# Mutating a nanobody against a Paenibacillus abyssi HD-GYP domain-containing protein

Target sequence: MCNLQDLFFDYVLAFAKIINVRDPYTWSHSKNVAAYSYMIGELLGLNEEEKFNLYLGALLHDIGKAGVPESILNKNGRLSADEWVVMKEHTTIGYSLLRDEVQFNERGITDVVLHHHERFDGKGYPHGLKGDQLLLAARIVAVADGFDAMTTNRSYRYARDKCEAARELLHNAGTQYDPVIAQVFADYILNSKPVIHAALSHSY

Starting nanobody, numbered sequentially rather than by an antibody scheme: QVQLVESGGGLVQAGGSLRLSCAASGFTFSSYHMAWYRQAPGKEREWVAAIASNGDFTKYADSVKGRFTISRDNAKNTVYLQMNSLKPEDTAVYYCYVLKRRGYWGQGTQVTVSA

Predicted starting complex, target first:
Amino acid sequence: MCNLQDLFFDYVLAFAKIINVRDPYTWSHSKNVAAYSYMIGELLGLNEEEKFNLYLGALLHDIGKAGVPESILNKNGRLSADEWVVMKEHTTIGYSLLRDEVQFNERGITDVVLHHHERFDGKGYPHGLKGDQLLLAARIVAVADGFDAMTTNRSYRYARDKCEAARELLHNAGTQYDPVIAQVFADYILNSKPVIHAALSHSY
Amino acid sequence: QVQLVESGGGLVQAGGSLRLSCAASGFTFSSYHMAWYRQAPGKEREWVAAIASNGDFTKYADSVKGRFTISRDNAKNTVYLQMNSLKPEDTAVYYCYVLKRRGYWGQGTQVTVSA
């Protein structure tokens, strides 16, 4: 009677909540990124299993912050260059935490965790992967992650409004972000205005 | 099934021009963003240009910006790449691309730019 997918989801959710103890911002961010990633998957026509695995990968993408020193993780203000080197390791730390579990690998979750900070132009980390060397899920999560980062208040800057953030995605299409995925999500944001904006004048 | 067919490749002298075409079928062309990629011998495939489904937004890789123009004709289900001021480093197989659940590629068309 139990759905094995429901049990697996509950297991992953319980595991992912570890980061919430250390950094409630990161847990809230991870939930937002998972929701945005799922929406991008819908817009691209992914099937239910693909969207589920994408959601889980996005939910766990920052799990490696569990291994980042508290003084860096919770620092008020900007990180120094040396602190950034340590913070970037959350991708490889997260990969190491998950890589021995077959289901995380087979579902592509470890790839998302490892590569969500790669840039489409190859100037990202940890491996400098470029273009279609990046798996689709990692490219999707990178867009969702960047969007949430721009639209969420942080200790060192105010959030941007969603339309402004969508235009920034388009500005960075082909450099930081996959240009097709950035366009898909930006169009969705710009055309699905809040309830206060009923002027959806464009047909599709 | 999704089918993308490139044409217009060939041999051209440096400084010359070519126009590539990609005929698309098997999907609602006007609903999808399109892109061009290229692969030089011994190199990784790289993105060249992208165009929105309605044609109102285009983006280019830095290496081709100002020289290449992507366009589309939704009535003809065709995407184009106008390549001007060609350089030997533009020599590659050029691929048409659409992202529809997964990435779909054409078979490619060879562009060769001689010094």

All structures and binding outcomes here are computed predictions, with no measured affinities behind them.

## G55→S and K100→I

The first candidate was predicted to bind more weakly than its parent, the starting nanobody. Position 55 in CDR2 had no stable target contact as either residue, and position 100 in CDR3 only grazed target L44 before and after. Binder H33 lost its packing on target V180, but the mutated sites themselves did not explain the drop.

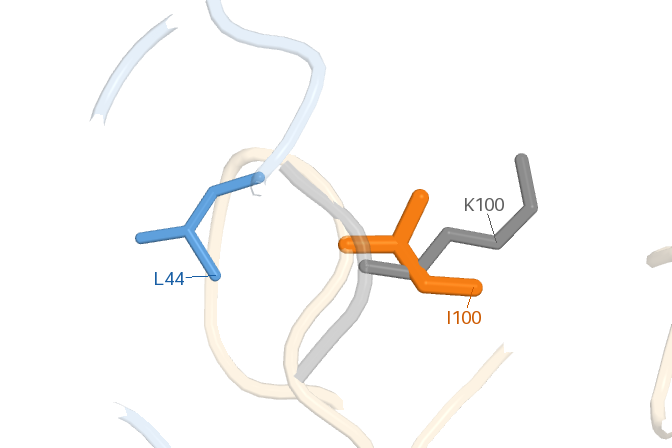
K100→I beside target L44, with the old side chain gray, the new one orange and target residues blue. Each close-up shows one of several predicted models, with close polar atoms joined by dashes; only those that persist from model to model count as bonds in the text.

## K59→I, Y97→F and L99→I

These mutations probably left the binder holding the target far less tightly, and the model could not place it reliably. In the parent, K59 in CDR2 hydrogen-bonded to the target backbone at H171 and A173, which an isoleucine side chain cannot do. In CDR3, Y97 brushed target R139, while L99 nestled against L44, L136, V180 and I181. Isoleucine's branching might have fitted that hydrophobic patch poorly, but no single mutation could be blamed.

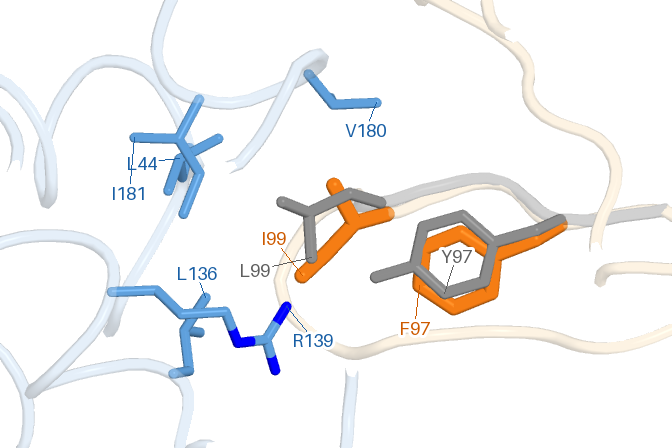
L99→I and Y97→F overlaid on the parent's pose, with target L44, L136, R139, V180 and I181.

## A52→N, F57→D and K100→L

Predicted binding worsened with this set. In CDR2, A52 had rested on target Q183, and N52 instead hydrogen-bonded to D187. D57 made a backbone hydrogen bond to Q183, but gave up phenylalanine's packing on L170 and Q183 and put a negative charge near D187. That repulsion was a plausible cost. L100 still only grazed target L44.

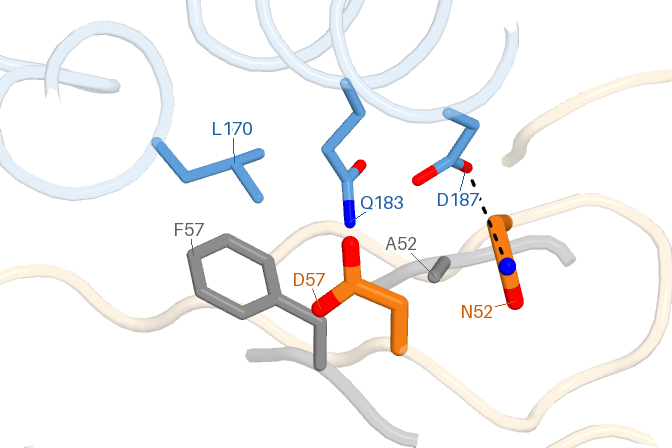
F57→D and A52→N with target L170, Q183 and D187.

## A35→M, A52→L and R101→Y

Against the parent, this candidate was predicted to bind far more weakly, with no dependable pose. R101 in CDR3 had paired backbone to backbone with target L44, packed on G45 and L46, and formed a salt bridge with E50. Tyrosine could not supply that charge. A35 in CDR1, just touching target V180, and A52, against Q183, both grew larger, so crowding was another possibility.

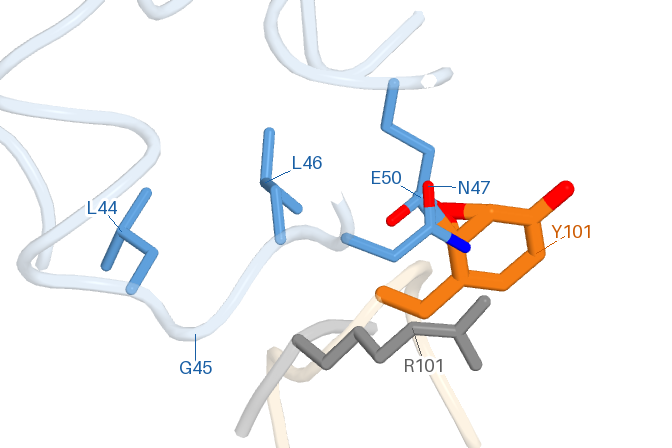
R101→Y with target L44, G45, L46, N47 and E50.

## H33→V, A52→L and R101→Y

This combination probably left the binder attached far less tightly, again without a reliable pose. H33 in CDR1 had lain against target V180, Q183 and V184, and valine offered less reach and no polar groups. A52→L and R101→Y were shared with the previous candidate, making them suspects without separating their effects.

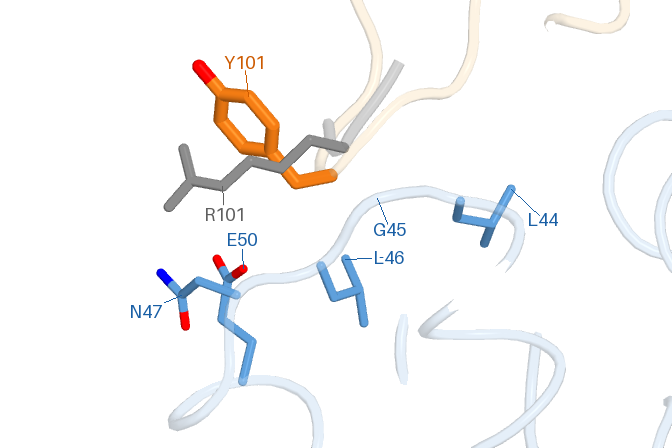
R101→Y beside the target's L44 to N47 stretch and E50.

## Y32→R, A52→N and K100→I

Computed binding improved, and this candidate became the parent. N52 replaced alanine's packing on target Q183 with a backbone hydrogen bond to it and another hydrogen bond to D187, a natural partner for an amide. In CDR1, R32 lightly touched target L43 and L44, where tyrosine had made no lasting contact. I100 still only skimmed L44. Elsewhere, binder Y97 gained packing on target V180, while binder E46 lost a salt bridge to K130.

A52→N and K100→I had each appeared in a losing candidate, so the accompanying mutations evidently mattered.

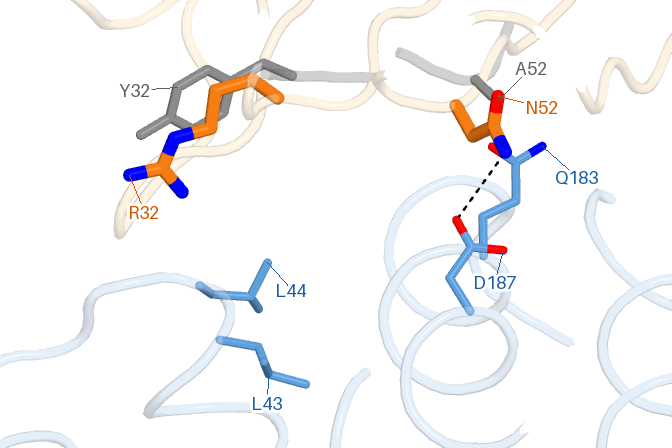
A52→N and Y32→R with target L43, L44, Q183 and D187.

## T58→I and G103→D

Compared with the new parent, this candidate was predicted to bind more tightly, and both mutations were kept. G103 in CDR3 had made no stable contact, whereas D103 formed a salt bridge with target R139. Position 58 in CDR2 stayed off the target either way. The charge pair was the likelier explanation, although it was never tested alone. Binder H33 and W105 also picked up packing on target V180 and D132, respectively.

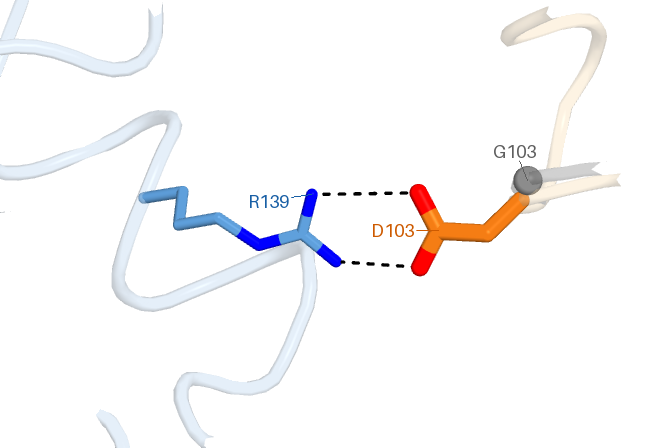
G103→D with target R139.

## R101→N and D103→W

This pair probably left the binder gripping the target far less tightly, and no trustworthy pose emerged. Both CDR3 salt bridges, R101 to target E50 and D103 to target R139, were given up for neutral side chains. Losing them together, perhaps compounded by tryptophan's bulk, could have left the loop poorly anchored.

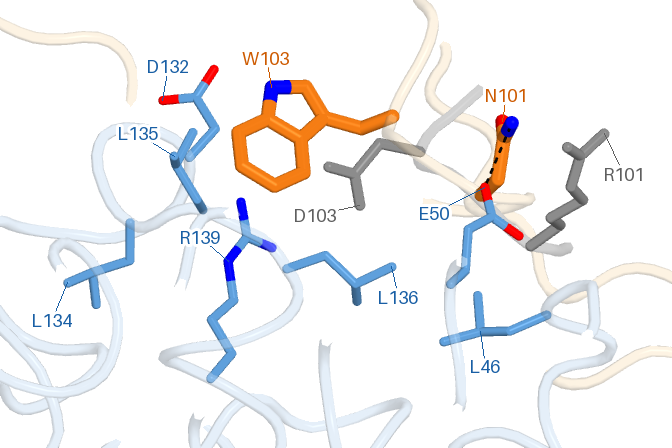
R101→N and D103→W with target L46, E50, D132, L134, L135, L136 and R139.

## S53→P, D56→S and F57→I

Modelled binding improved with these CDR2 mutations, and all three went into the parent. I57 kept phenylalanine's packing on target L170 and Q183, extended it to D187, and added a backbone hydrogen bond to Q183, while N52 lost its own bond to that residue. P53 brushed D187, where serine had made no steady contact, and position 56 stayed clear of the target. Proline may have stiffened the loop, and removing D56 may have eased repulsion from D187, but the contributions could not be separated.

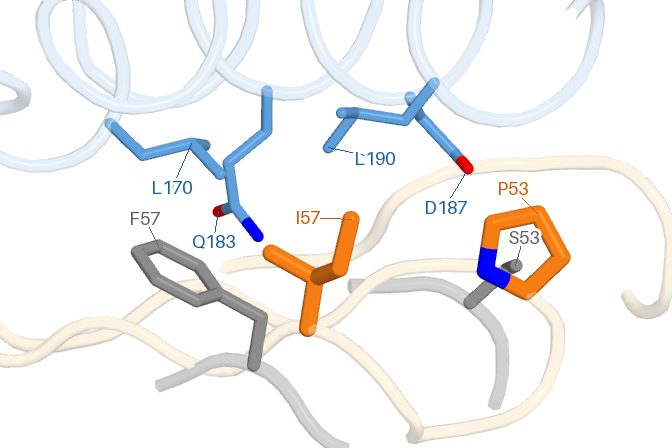
F57→I and S53→P with target L170, Q183, D187 and L190.

## K59→R and L99→P

Candidate and parent were predicted to bind about equally, so the parent stayed. R59 preserved the hydrogen bond that K59 now made to the backbone of target L170, and packed on L170 instead of Q183. P99 retained target L44 and V180 but lost L136 and I181. New hydrogen bonds from binder H33 and the I51 backbone to target Q183 may have offset the smaller hydrophobic contact.

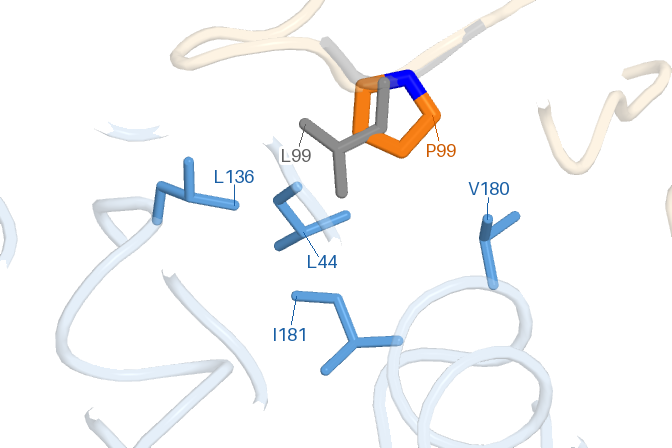
L99→P with target L44, L136, V180 and I181.

## I51→N, I57→N and I100→W

These mutations probably left the binder holding on about as tightly as before, and none was adopted. N57 kept the packing on target L170 and the backbone bond to Q183, trading its other packing for a hydrogen bond to D187. A neutral polar residue thus seemed acceptable where aspartate had accompanied a loss. Position 51 in CDR2 only grazed Q183 either way. W100 went beyond isoleucine's light touch to pack on target L44 and G45, with no net gain for the candidate.

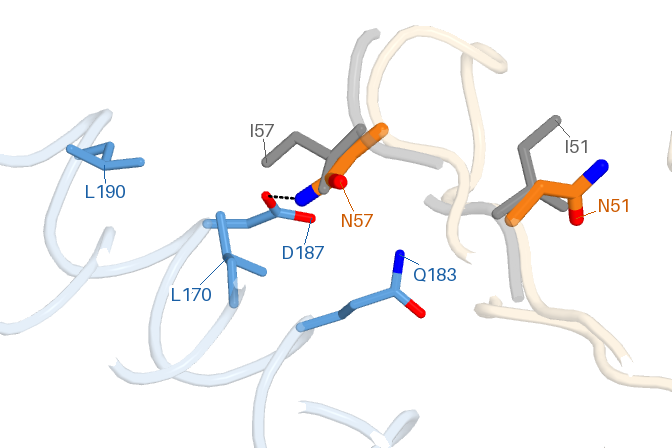
I57→N and I51→N with target L170, Q183, D187 and L190.

## R32→L and R101→Y

Predicted binding worsened without these two arginines. In this parent, R32 hydrogen-bonded to the backbone of target L43, whereas L32 made no lasting contact. Y101 kept the backbone pairing with target L44 and packed on L46 instead of G45, but lost the E50 salt bridge. Tyrosine could therefore be accommodated in this background, and the two missing polar interactions were the likely cost.

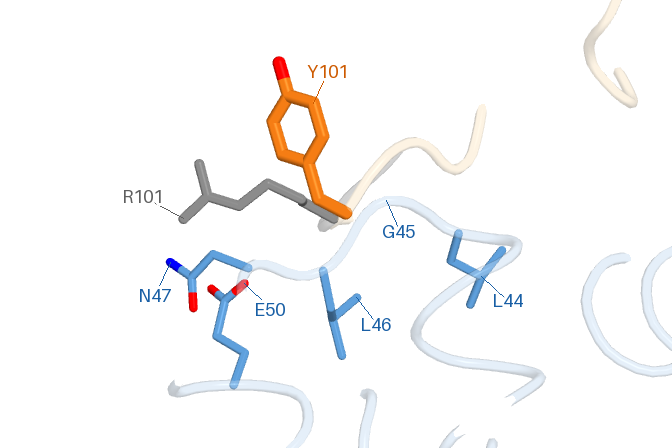
R101→Y with target E50 and residues L44 through N47.

## A35→V, N52→R and L99→F

Next to the parent, this candidate was predicted to bind far more weakly and had no reliable pose. All three side chains grew: A35 beside target V180, N52 at its hydrogen bond to D187, and L99 in the hydrophobic patch. Arginine might have been expected to pair with D187, but the combined bulk may have been too much for the fit.

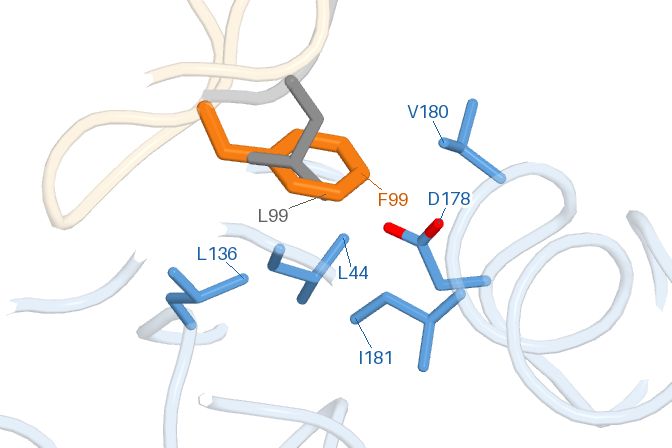
L99→F with target L44, L136, D178, V180 and I181.

## A35→M and R101→K

This pair probably left the binder far less tightly bound, with its placement uncertain. Lysine kept the positive charge, though it is shorter than arginine and might have reached target E50 less well. Since even Y101 had allowed a pose in this parent, suspicion fell more on M35 crowding target V180. Every candidate that enlarged A35 fared badly, although each carried other mutations.

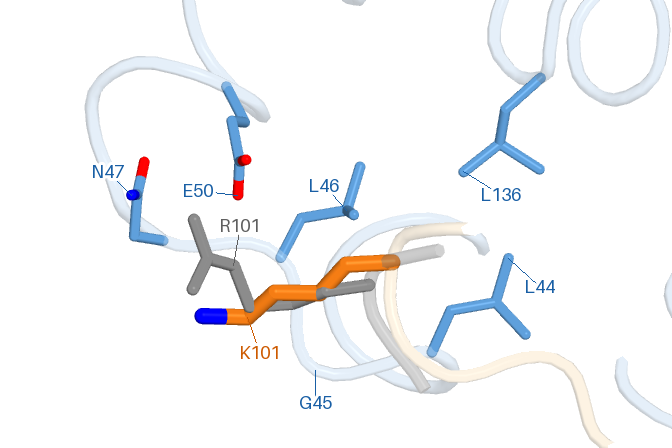
R101→K with target L44, G45, L46, N47, E50 and L136.

## R32→T, Y97→R and L99→A

Computed binding worsened with this trio. T32 lost the hydrogen bond to the backbone of target L43, and A99 only skimmed L44 and V180, giving up most of leucine's packing. R97 kept tyrosine's contact with target V180 and gained a salt bridge to D178, but also sat near the positive R139. That repulsion and the lost contacts apparently outweighed the new bridge.

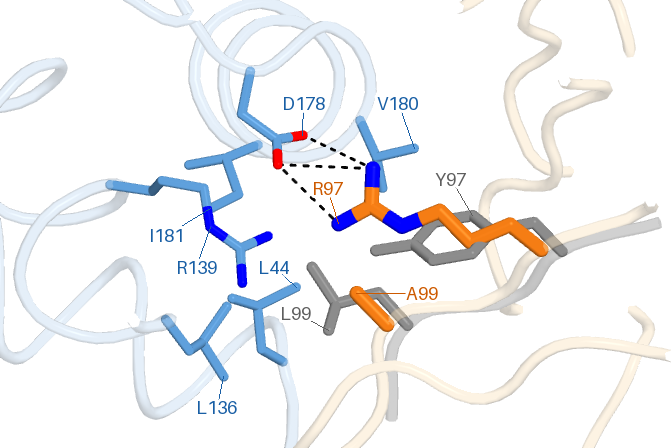
L99→A and Y97→R with target L44, L136, R139, D178, V180 and I181.

## A50→Y, I51→T and N52→E

Set against the parent, this CDR2 candidate was predicted to bind far more weakly. E52 replaced a hydrogen bond to target D187 with a like charge beside it, and binder H33 also lost its hold on D187. Y50 packed on target Q183, which alanine had only brushed, while T51 lost its slight contact there. As with D57, an acid near D187 looked costly, though the bulky tyrosine could also have contributed.

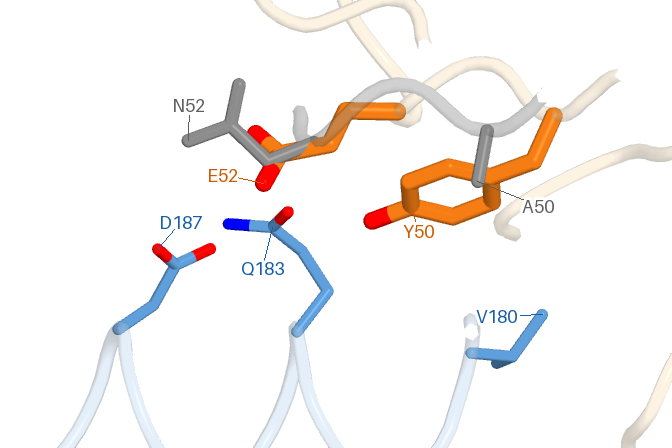
A50→Y and N52→E with target V180, Q183 and D187.

## N52→S, I57→L and Y97→N

These mutations probably left the binder attached less tightly than the parent. The shorter S52 no longer bonded to target D187, and N97 lost tyrosine's packing on V180. L57 kept only the packing on Q183, losing L170, D187 and the backbone hydrogen bond. Binder H33 also let go of D187, so weaker engagement of that target helix was a reasonable explanation.

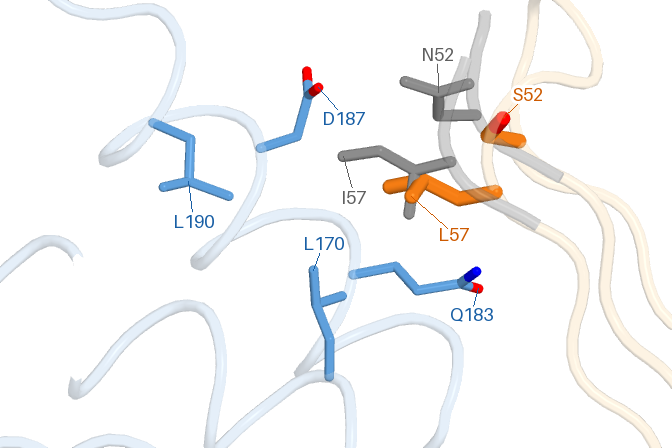
I57→L and N52→S with target L170, Q183, D187 and L190.

## What the predictions favor

The best design carried Y32→R, A52→N, S53→P, D56→S, F57→I, T58→I, K100→I and G103→D. It was predicted to bind far better than the start, with a confidently modelled interface.

Final sequence: QVQLVESGGGLVQAGGSLRLSCAASGFTFSSRHMAWYRQAPGKEREWVAAINPNGSIIKYADSVKGRFTISRDNAKNTVYLQMNSLKPEDTAVYYCYVLIRRDYWGQGTQVTVSA

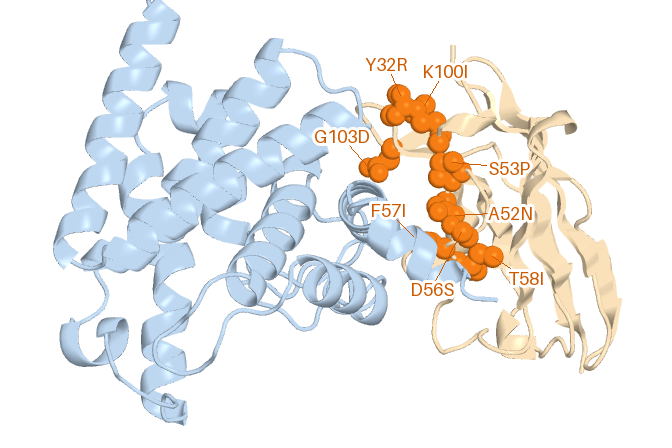
The final complex, with the target pale blue, the binder pale orange and side chains that differ from the start as orange spheres.

Around target Q183 and D187, the predictions favor neutral hydrogen-bonding side chains at binder H33 and N52. Position 57 suits a residue that packs on target L170 while its backbone bonds to Q183, with isoleucine preferred and asparagine apparently tolerated. Lysine or arginine at 59 can reach the L170 backbone.

The target's hydrophobic patch of L44, L136, V180 and I181 favors a medium nonpolar residue at 99, with leucine covering it best and proline tolerated in one combination. Y97 adds packing on V180. Around the patch, the favored pairings are binder R101 with target E50, D103 with R139, and R32 with the L43 backbone.

The framework contributes too, although it was never varied: binder Y37 and W47 pack on target F120, R45 and W105 engage D132, and E44 hydrogen-bonds to Q133.

The predictions disfavor acids at 52 or 57, larger residues at 35, bulky ones at 52, and replacing the arginines at 32 and 101. Because every candidate combined mutations, these preferences remain inferences.